The starting design is a 64-residue minibinder that lays its first strand alongside a strand of its target, 2-hydroxy-3-oxopropionate reductase from Escherichia coli, and rests two helices on a neighboring, largely hydrophobic surface.

Target sequence: MKLGFIGLGIMGTPMAINLARADHQLHVTTIGPVADELLSLGAVSVETARQVTDASDIIFIMVPDTPQVEDVLFGENGCTKASLKGKTIVDMSSISPIETKRFARQVNETGRRLSRCASLRR

Starting design: MPSYSFINLNSGGNPKFSAKEKKEKLFKLIDELSKLKSKDEILAAIKKAARELNGDDEFYYSFQ

Co-folded model of the target and the binder:
Amino acid sequence: MKLGFIGLGIMGTPMAINLARADHQLHVTTIGPVADELLSLGAVSVETARQVTDASDIIFIMVPDTPQVEDVLFGENGCTKASLKGKTIVDMSSISPIETKRFARQVNETGRRLSRCASLRR
Amino acid sequence: MPSYSFINLNSGGNPKFSAKEKKEKLFKLIDELSKLKSKDEILAAIKKAARELNGDDEFYYSFQ
Repeated sequence: MKLGFIGLGIMGTPMAINLARADHQLHVTTIGPVADELLSLGAVSVETARQVTDASDIIFIMVPDTPQVEDVLFGENGCTKASLKGKTIVDMSSISPIETKRFARQVNETGRRLSRCASLRR
Repeated sequence: MPSYSFINLNSGGNPKFSAKEKKEKLFKLIDELSKLKSKDEILAAIKKAARELNGDDEFYYSFQ
């Protein structure tokens, strides 16, 4: 399975290692170094979230806070700069429902129209 | 062909779970996903986890 993992901090690194041990094809990116164990398991380190997204069918995000999630999604080399057709972005970062809904609308505006999620508030 | 372009699993909207419990459930989800082979199975597990972690108010994208 082609999986992406963006954000290799204290939580993200062990999650990515678990996926890499299961022989999933894993492309990863993070700020700073990639753990040697992850690379030895066959994970491919790339420079940008766009590259992770291009190489993957499902993309996990595990970053510290809202500004980092926003940059990963919408930054100069963010996920939305790749084609998202048939792909799913799964954010595990701790952000509020309000920010989640805002990002949902922004993803829709950059590449897709979503009729259901845009109408819901939590 | 439904698609979910963006799903957040840790929005903080479900008071049933503490921050620690959500962290543990996310690690368990990753372990569960590591054992699955197909995209459909992986997405089904993610959708189930989204319902558990976010309650009835989950955020999904579907393209049109």

All structures and changes in binding here are predicted, not measured.

Binder Ser5, Ile7 and Leu9 form backbone hydrogen bonds with target Ile89 and Asp91, while binder Phe6 nestles against target Leu73 and Ile89. The binder's following loop passes target Pro97. In the helices, binder Phe27 and Ile30 cover the area around target Met15, and binder Ile42, Leu43 and Ile46 cover that around target Ile58 and Phe60. Each trial alters the best design so far, called the incumbent.

## Trial 1: N8T+G13E

Compared with the starting design, does the N8T+G13E version have improved predicted binding? Yes, it has improved.

Binder Thr8 keeps Asn8's contact with target Thr100 but gives up its hydrogen bonds to target Asp91 and Ser93. Binder Glu13, replacing a glycine with no steady contact, leans on target Pro97 and forms a salt bridge with target Lys101. That charge pairing may outweigh the lost bonds, though neither change is tested alone. Both carry forward.

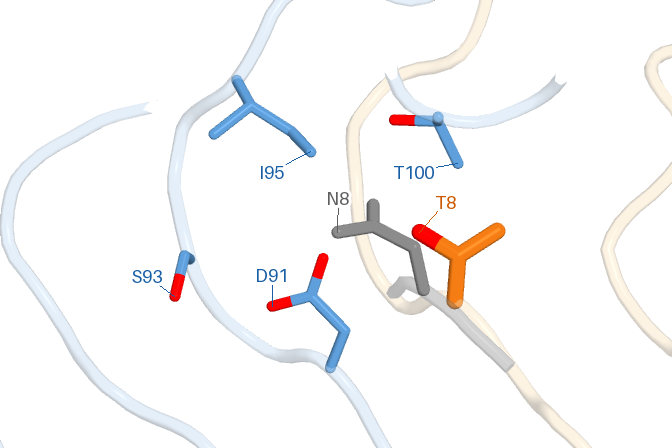
N8T beside target Asp91, Ser93, Ile95 and Thr100, with the old side chain gray, the new one orange and target residues blue. Each close-up shows one of several predicted models, with close polar atoms joined by dashes; only those that persist from model to model count as bonds in the text.

## Trial 2: S5R

Is the computed effect of S5R on affinity positive, negative, or null? Negative.

Like serine, binder Arg5 pairs its backbone with target Lys87 and Ile89 and touches target Thr88, so the contacts do not explain the decline. A long, positive side chain may be unwelcome near that lysine. The incumbent stays.

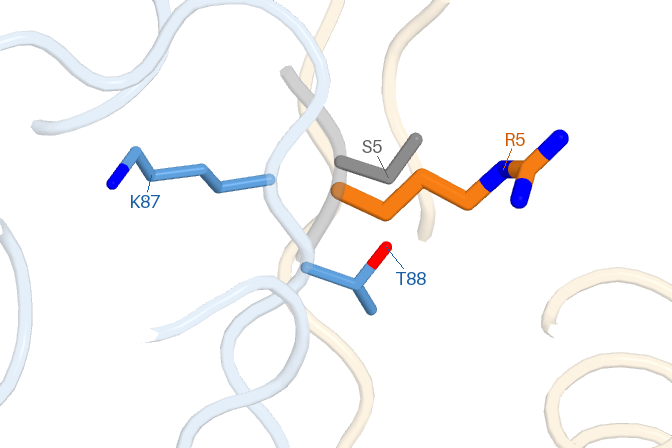
S5R with target Lys87 and Thr88.

## Trial 3: S11G

Is the S11G variant predicted to enhance binding to the target? Yes, it enhances modelled binding.

Neither serine nor glycine at binder position 11 holds a steady target contact here. Nearby, binder Asn10 gains contact with target Pro97 and binder Phe6 with target Thr100, although some other contacts lapse. Glycine permits backbone angles that other residues resist, which may let the loop settle more comfortably. S11G joins the incumbent.

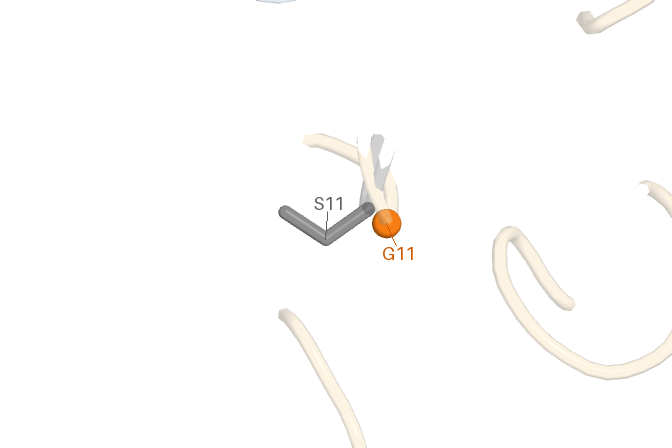
S11G, with no target residue close enough to be drawn.

## Trial 4: S5L+S62A

Against the incumbent, does the S5L+S62A version have improved predicted binding? No, it has declined.

Binder Leu5 preserves serine's strand pairing, and binder Ala62 grazes target Asn108 where serine had no steady partner. However, binder Tyr61 and Phe63 both leave target Ala104, suggesting that the binder's second strand sits less snugly. Neither change is kept.

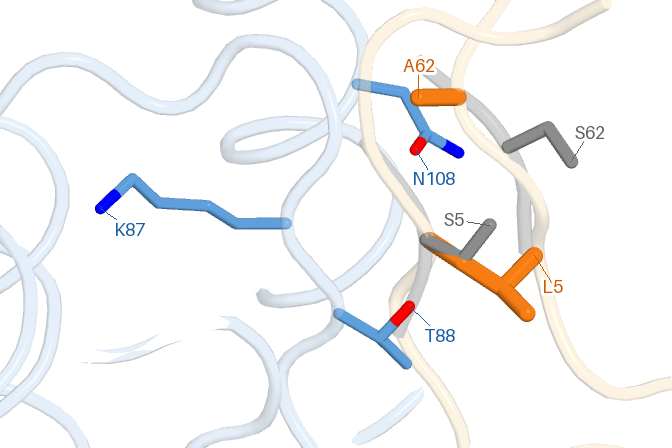
S5L+S62A with target Lys87, Thr88 and Asn108.

## Trial 5: F6I+I46A

Is the expected effect of F6I+I46A on affinity positive, negative, or null? Negative.

Binder Phe6 fits among target Leu73, Ile89, Asp91 and Thr100, whereas isoleucine only brushes Ile89. Binder Ala46 loses isoleucine's hold on target Phe60 and Val90. Both changes remove hydrophobic bulk and probably leave gaps, so either could be responsible. The incumbent stands.

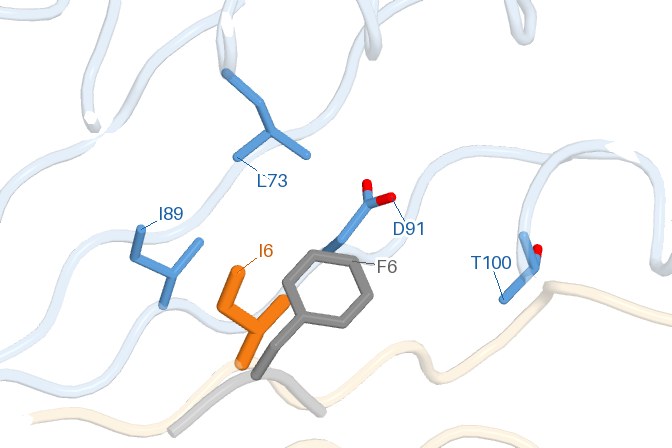
F6I with target Leu73, Ile89, Asp91 and Thr100.

## Trial 6: S5L

Does S5L alone enhance predicted binding? No, it reduces it.

Binder Leu5 reaches target Val107 and Asn108, but loses serine's backbone bond to target Lys87 and its contact with target Thr88. The new contacts apparently do not make a larger side chain worthwhile at this point in the strand. Serine stays.

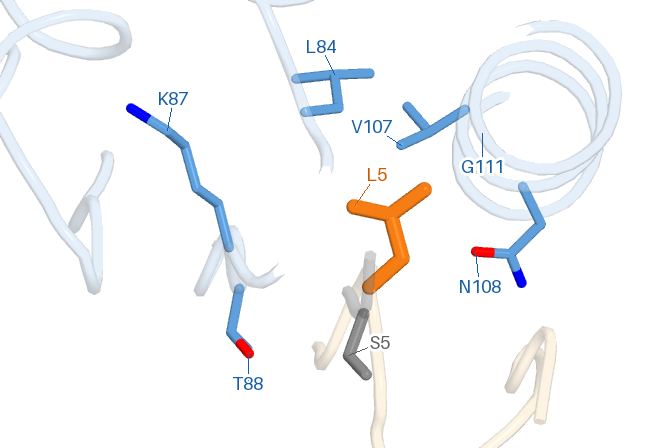
S5L with target Leu84, Lys87, Thr88, Val107, Asn108 and Gly111.

## Trial 7: S5F+T8N

Relative to the incumbent, has computed binding improved in the S5F+T8N version? No, it has declined.

Restoring binder Asn8 brings back hydrogen bonding to target Asp91, but binder Phe5 lacks serine's backbone bond to target Lys87, and the binder shifts on the target. Bulk at binder position 5 is a plausible cause, given the earlier trials, though the two effects cannot be separated. Both changes are dropped.

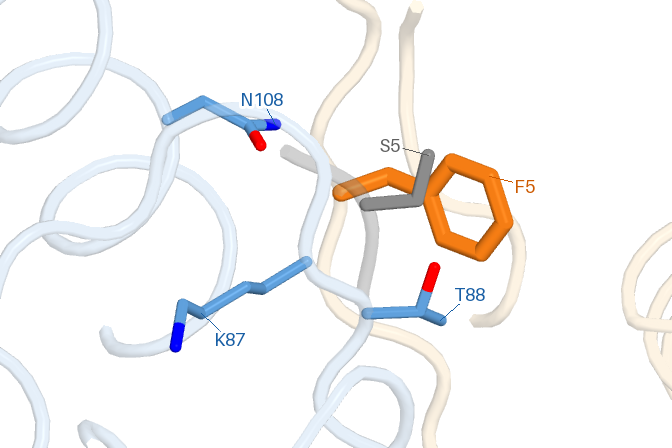
S5F with target Lys87, Thr88 and Asn108.

## Trial 8: F59S

Is the predicted effect of F59S on affinity positive, negative, or null? Negative.

In the incumbent, binder Phe59 has no lasting target contact, while its serine replacement hydrogen-bonds to target Lys101. Meanwhile, binder Phe6 shifts away from target Thr100 and binder Asn10 leaves target Pro97. The lost ring may support the binder's own structure in a way that a new hydrogen bond cannot repay. Phenylalanine stays.

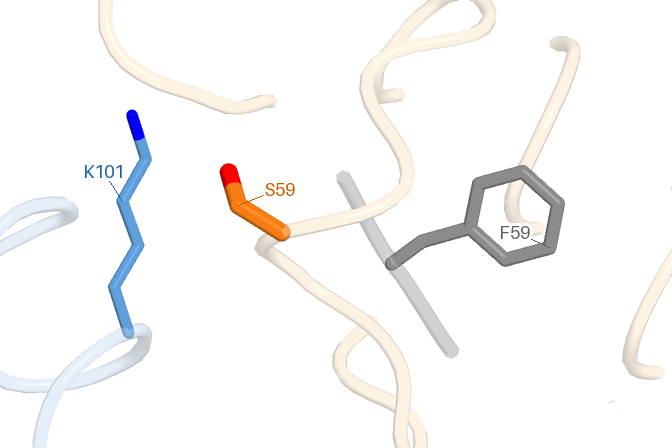
F59S with target Lys101, the old binder laid onto the new pose.

## Trial 9: D31P

Is the D31P variant expected to enhance binding? No, it greatly reduces predicted binding.

Both aspartate and proline at binder position 31 merely skim target Asn18. Proline, however, lacks the backbone amide hydrogen that a helix relies on, and probably distorts the binder's first helix. Consistent with this, binder Leu33 loses its backbone bond to target His24. The salt bridge to target Lys101 also disappears. The change is discarded.

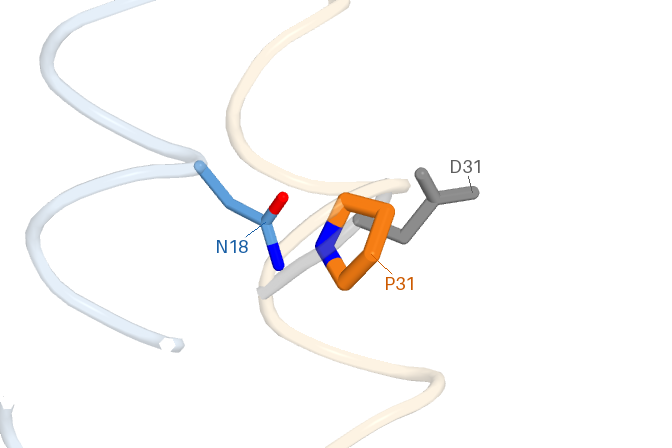
D31P with target Asn18.

## Trial 10: I30R

Compared with the incumbent, does the I30R version show improved modelled binding? No, it has declined.

Binder Ile30 lies against target Met15, Asn18, Leu19 and Met92. Arginine retains the first two but loses Leu19 and Met92. This mostly nonpolar patch seems better served by a compact, branched hydrocarbon than by a long, charged side chain. Isoleucine stays.

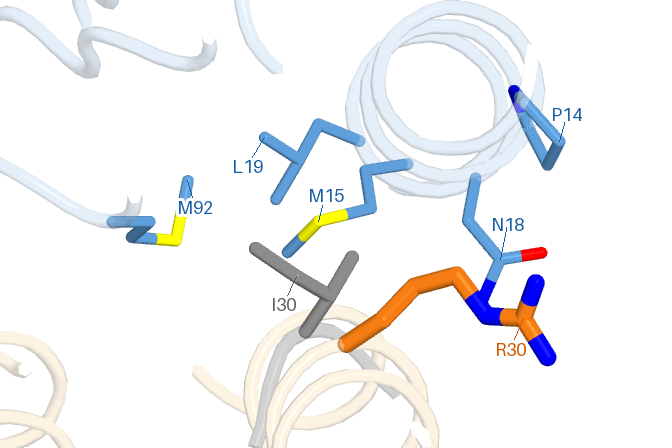
I30R with target Pro14, Met15, Asn18, Leu19 and Met92.

## Trial 11: K23R+I42R

Is the computed effect of K23R+I42R on affinity positive, negative, or null? Roughly null.

Binder Arg23 touches target Met11 just as lysine does. Binder Arg42 stays against target Met1 and trades isoleucine's contact with target Ile58 for a hydrogen bond to target His24. That histidine loses its bonds to the backbone of binder Leu33 and Leu36, so gains and losses may cancel. The incumbent is unchanged.

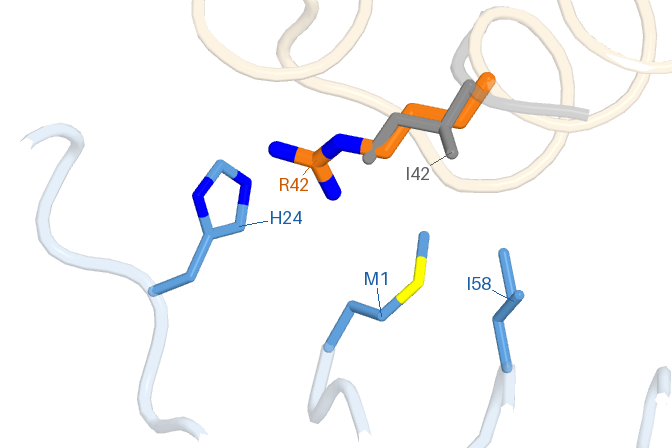
I42R with target Met1, His24 and Ile58.

## Trial 12: F6Y+S34V

Does the F6Y+S34V variant enhance predicted binding? No, it reduces it.

Binder Tyr6 keeps most of phenylalanine's neighbors and adds a hydrogen bond to target Asp91. Binder Val34 touches target Asn18 and Ala22 but loses serine's hydrogen bond to Asn18. The cost could come from that loss or from placing a hydroxyl in a largely hydrophobic pocket. Neither change carries forward.

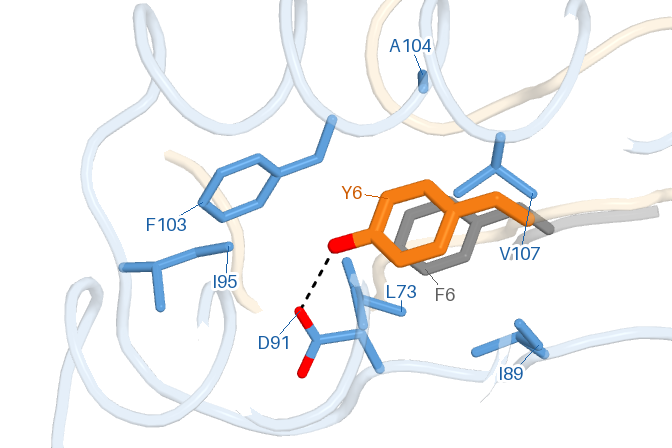
F6Y with target Leu73, Ile89, Asp91, Ile95, Phe103, Ala104 and Val107.

## Trial 13: K23R+S62A

Set against the incumbent, does the K23R+S62A version have improved predicted binding? Yes, it has improved.

Binder Arg23 keeps lysine's contact with target Met11, and binder Ala62 just reaches target Ala118, where serine had no steady contact. Elsewhere, binder Ser5 gains a hydrogen bond to target Thr88, and binder Phe6 meets target Ala104. These small differences do not clearly explain the gain, and neither change is ever tested alone. Both enter the incumbent.

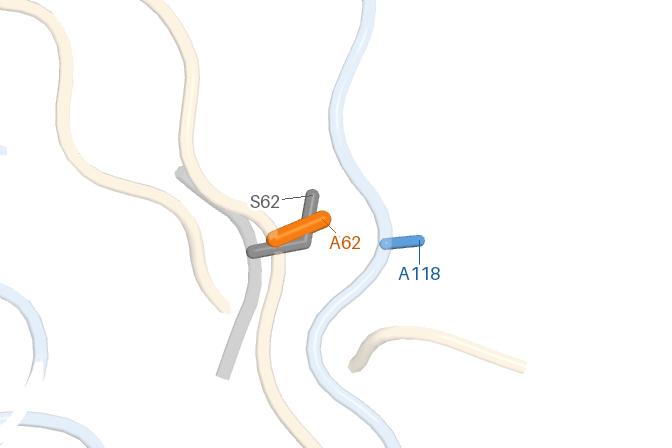
S62A with target Ala118.

## Trial 14: G12K

Is the modelled effect of G12K on affinity positive, negative, or null? Strongly negative.

Binder Lys12 presses against target Pro97, which glycine only grazes. Yet binder Asn10 loses that proline, and binder Glu13 loses its salt bridge with target Lys101. The loop may need glycine's small size or flexibility, and an added positive charge may also disturb the neighboring ion pair. Glycine stays.

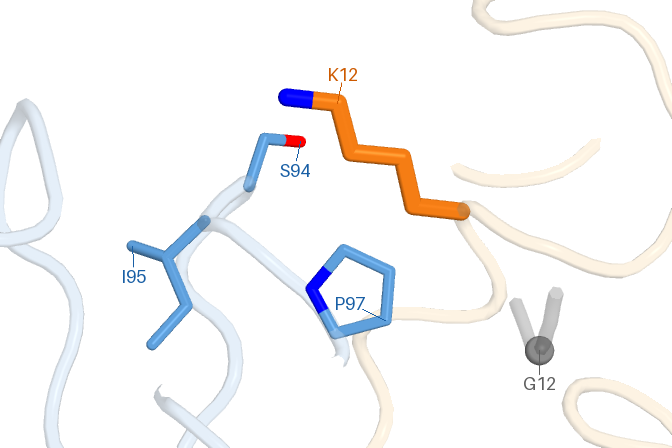
G12K with target Ser94, Ile95 and Pro97, the old binder laid onto the new pose.

## Trial 15: S5L+F59S

Is the S5L+F59S variant predicted to enhance binding? No, it reduces computed binding.

Binder Leu5 meets target Leu84 and Val107 but forfeits serine's hydrogen bonds with target Lys87 and Thr88. At binder position 59, a faint contact with target Arg122 gives way to contact with target Lys101. Each change was unfavorable alone, so both may contribute here. The incumbent holds.

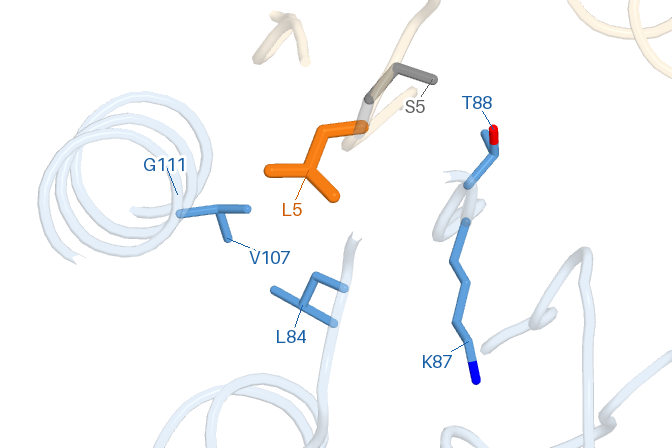
S5L with target Leu84, Lys87, Thr88, Val107 and Gly111.

## Trial 16: S5L

Compared with the incumbent, which now carries K23R+S62A, does the S5L version have improved predicted binding? No, it has declined sharply.

Binder Leu5 keeps the backbone pairing with target Lys87 and Ile89, but can only rest against target Thr88, where serine makes a hydrogen bond. Losing that bond may explain why the penalty exceeds that in trial 6, whose incumbent lacked it. Serine is retained.

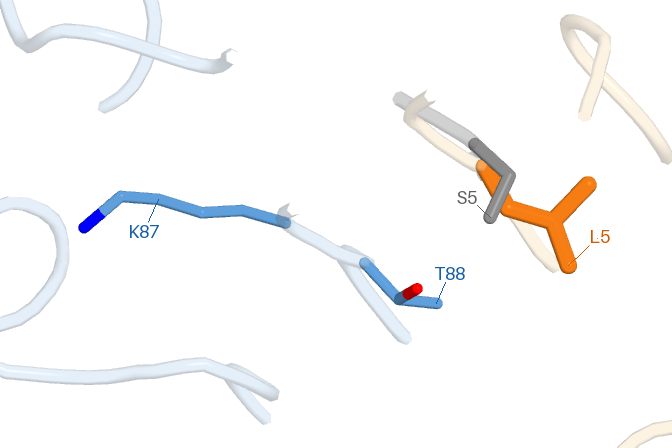
S5L with target Lys87 and Thr88.

## What the target wants

The best design comes from trial 13 and carries N8T+S11G+G13E+K23R+S62A. Its predicted binding is far better than the starting design's, and its interface is modelled with confidence.

Final design: MPSYSFITLNGGENPKFSAKEKREKLFKLIDELSKLKSKDEILAAIKKAARELNGDDEFYYAFQ

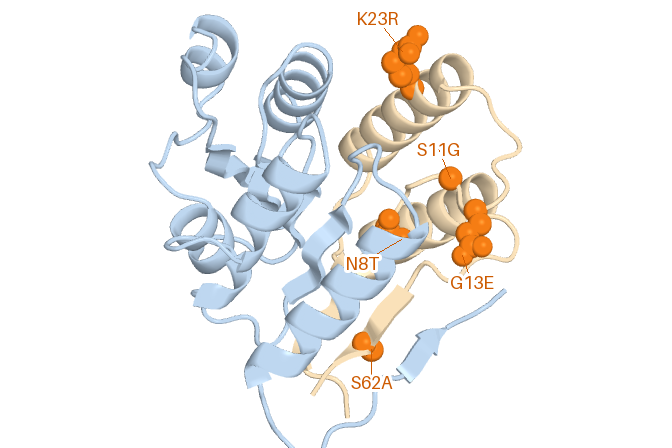
The whole final complex, with the target pale blue, the binder pale orange and side chains that differ from the start as orange spheres.

The predictions favor a binder strand whose backbone pairs with the target from Gly86 to Asp91. Along it, they favor small, polar Ser5 beside target Thr88, since every variant with arginine, leucine or phenylalanine there fares worse. Binder Phe6 fills the pocket by target Leu73 and Ile89, and binder Thr8 meets target Thr100, though their alternatives appear only in paired changes.

In the binder's loop, the favored combination is glycine at positions 11 and 12 with acidic Glu13 facing target Lys101. The binder's helices supply hydrophobic side chains: Phe27 and Ile30 around target Met15, and Ile42, Leu43 and Ile46 over target Ile58, Phe60 and Val90. The aromatic rings of binder Tyr61 and Phe63 cover target Ala104, and binder Arg23 and Ala62 are favored as a pair.

Within the binder, the predictions argue against bulk at position 5, lysine at 12, arginine at 30, proline at 31 and serine at 59. They favor preserving strand pairing, loop shape and hydrophobic fit over adding an isolated contact.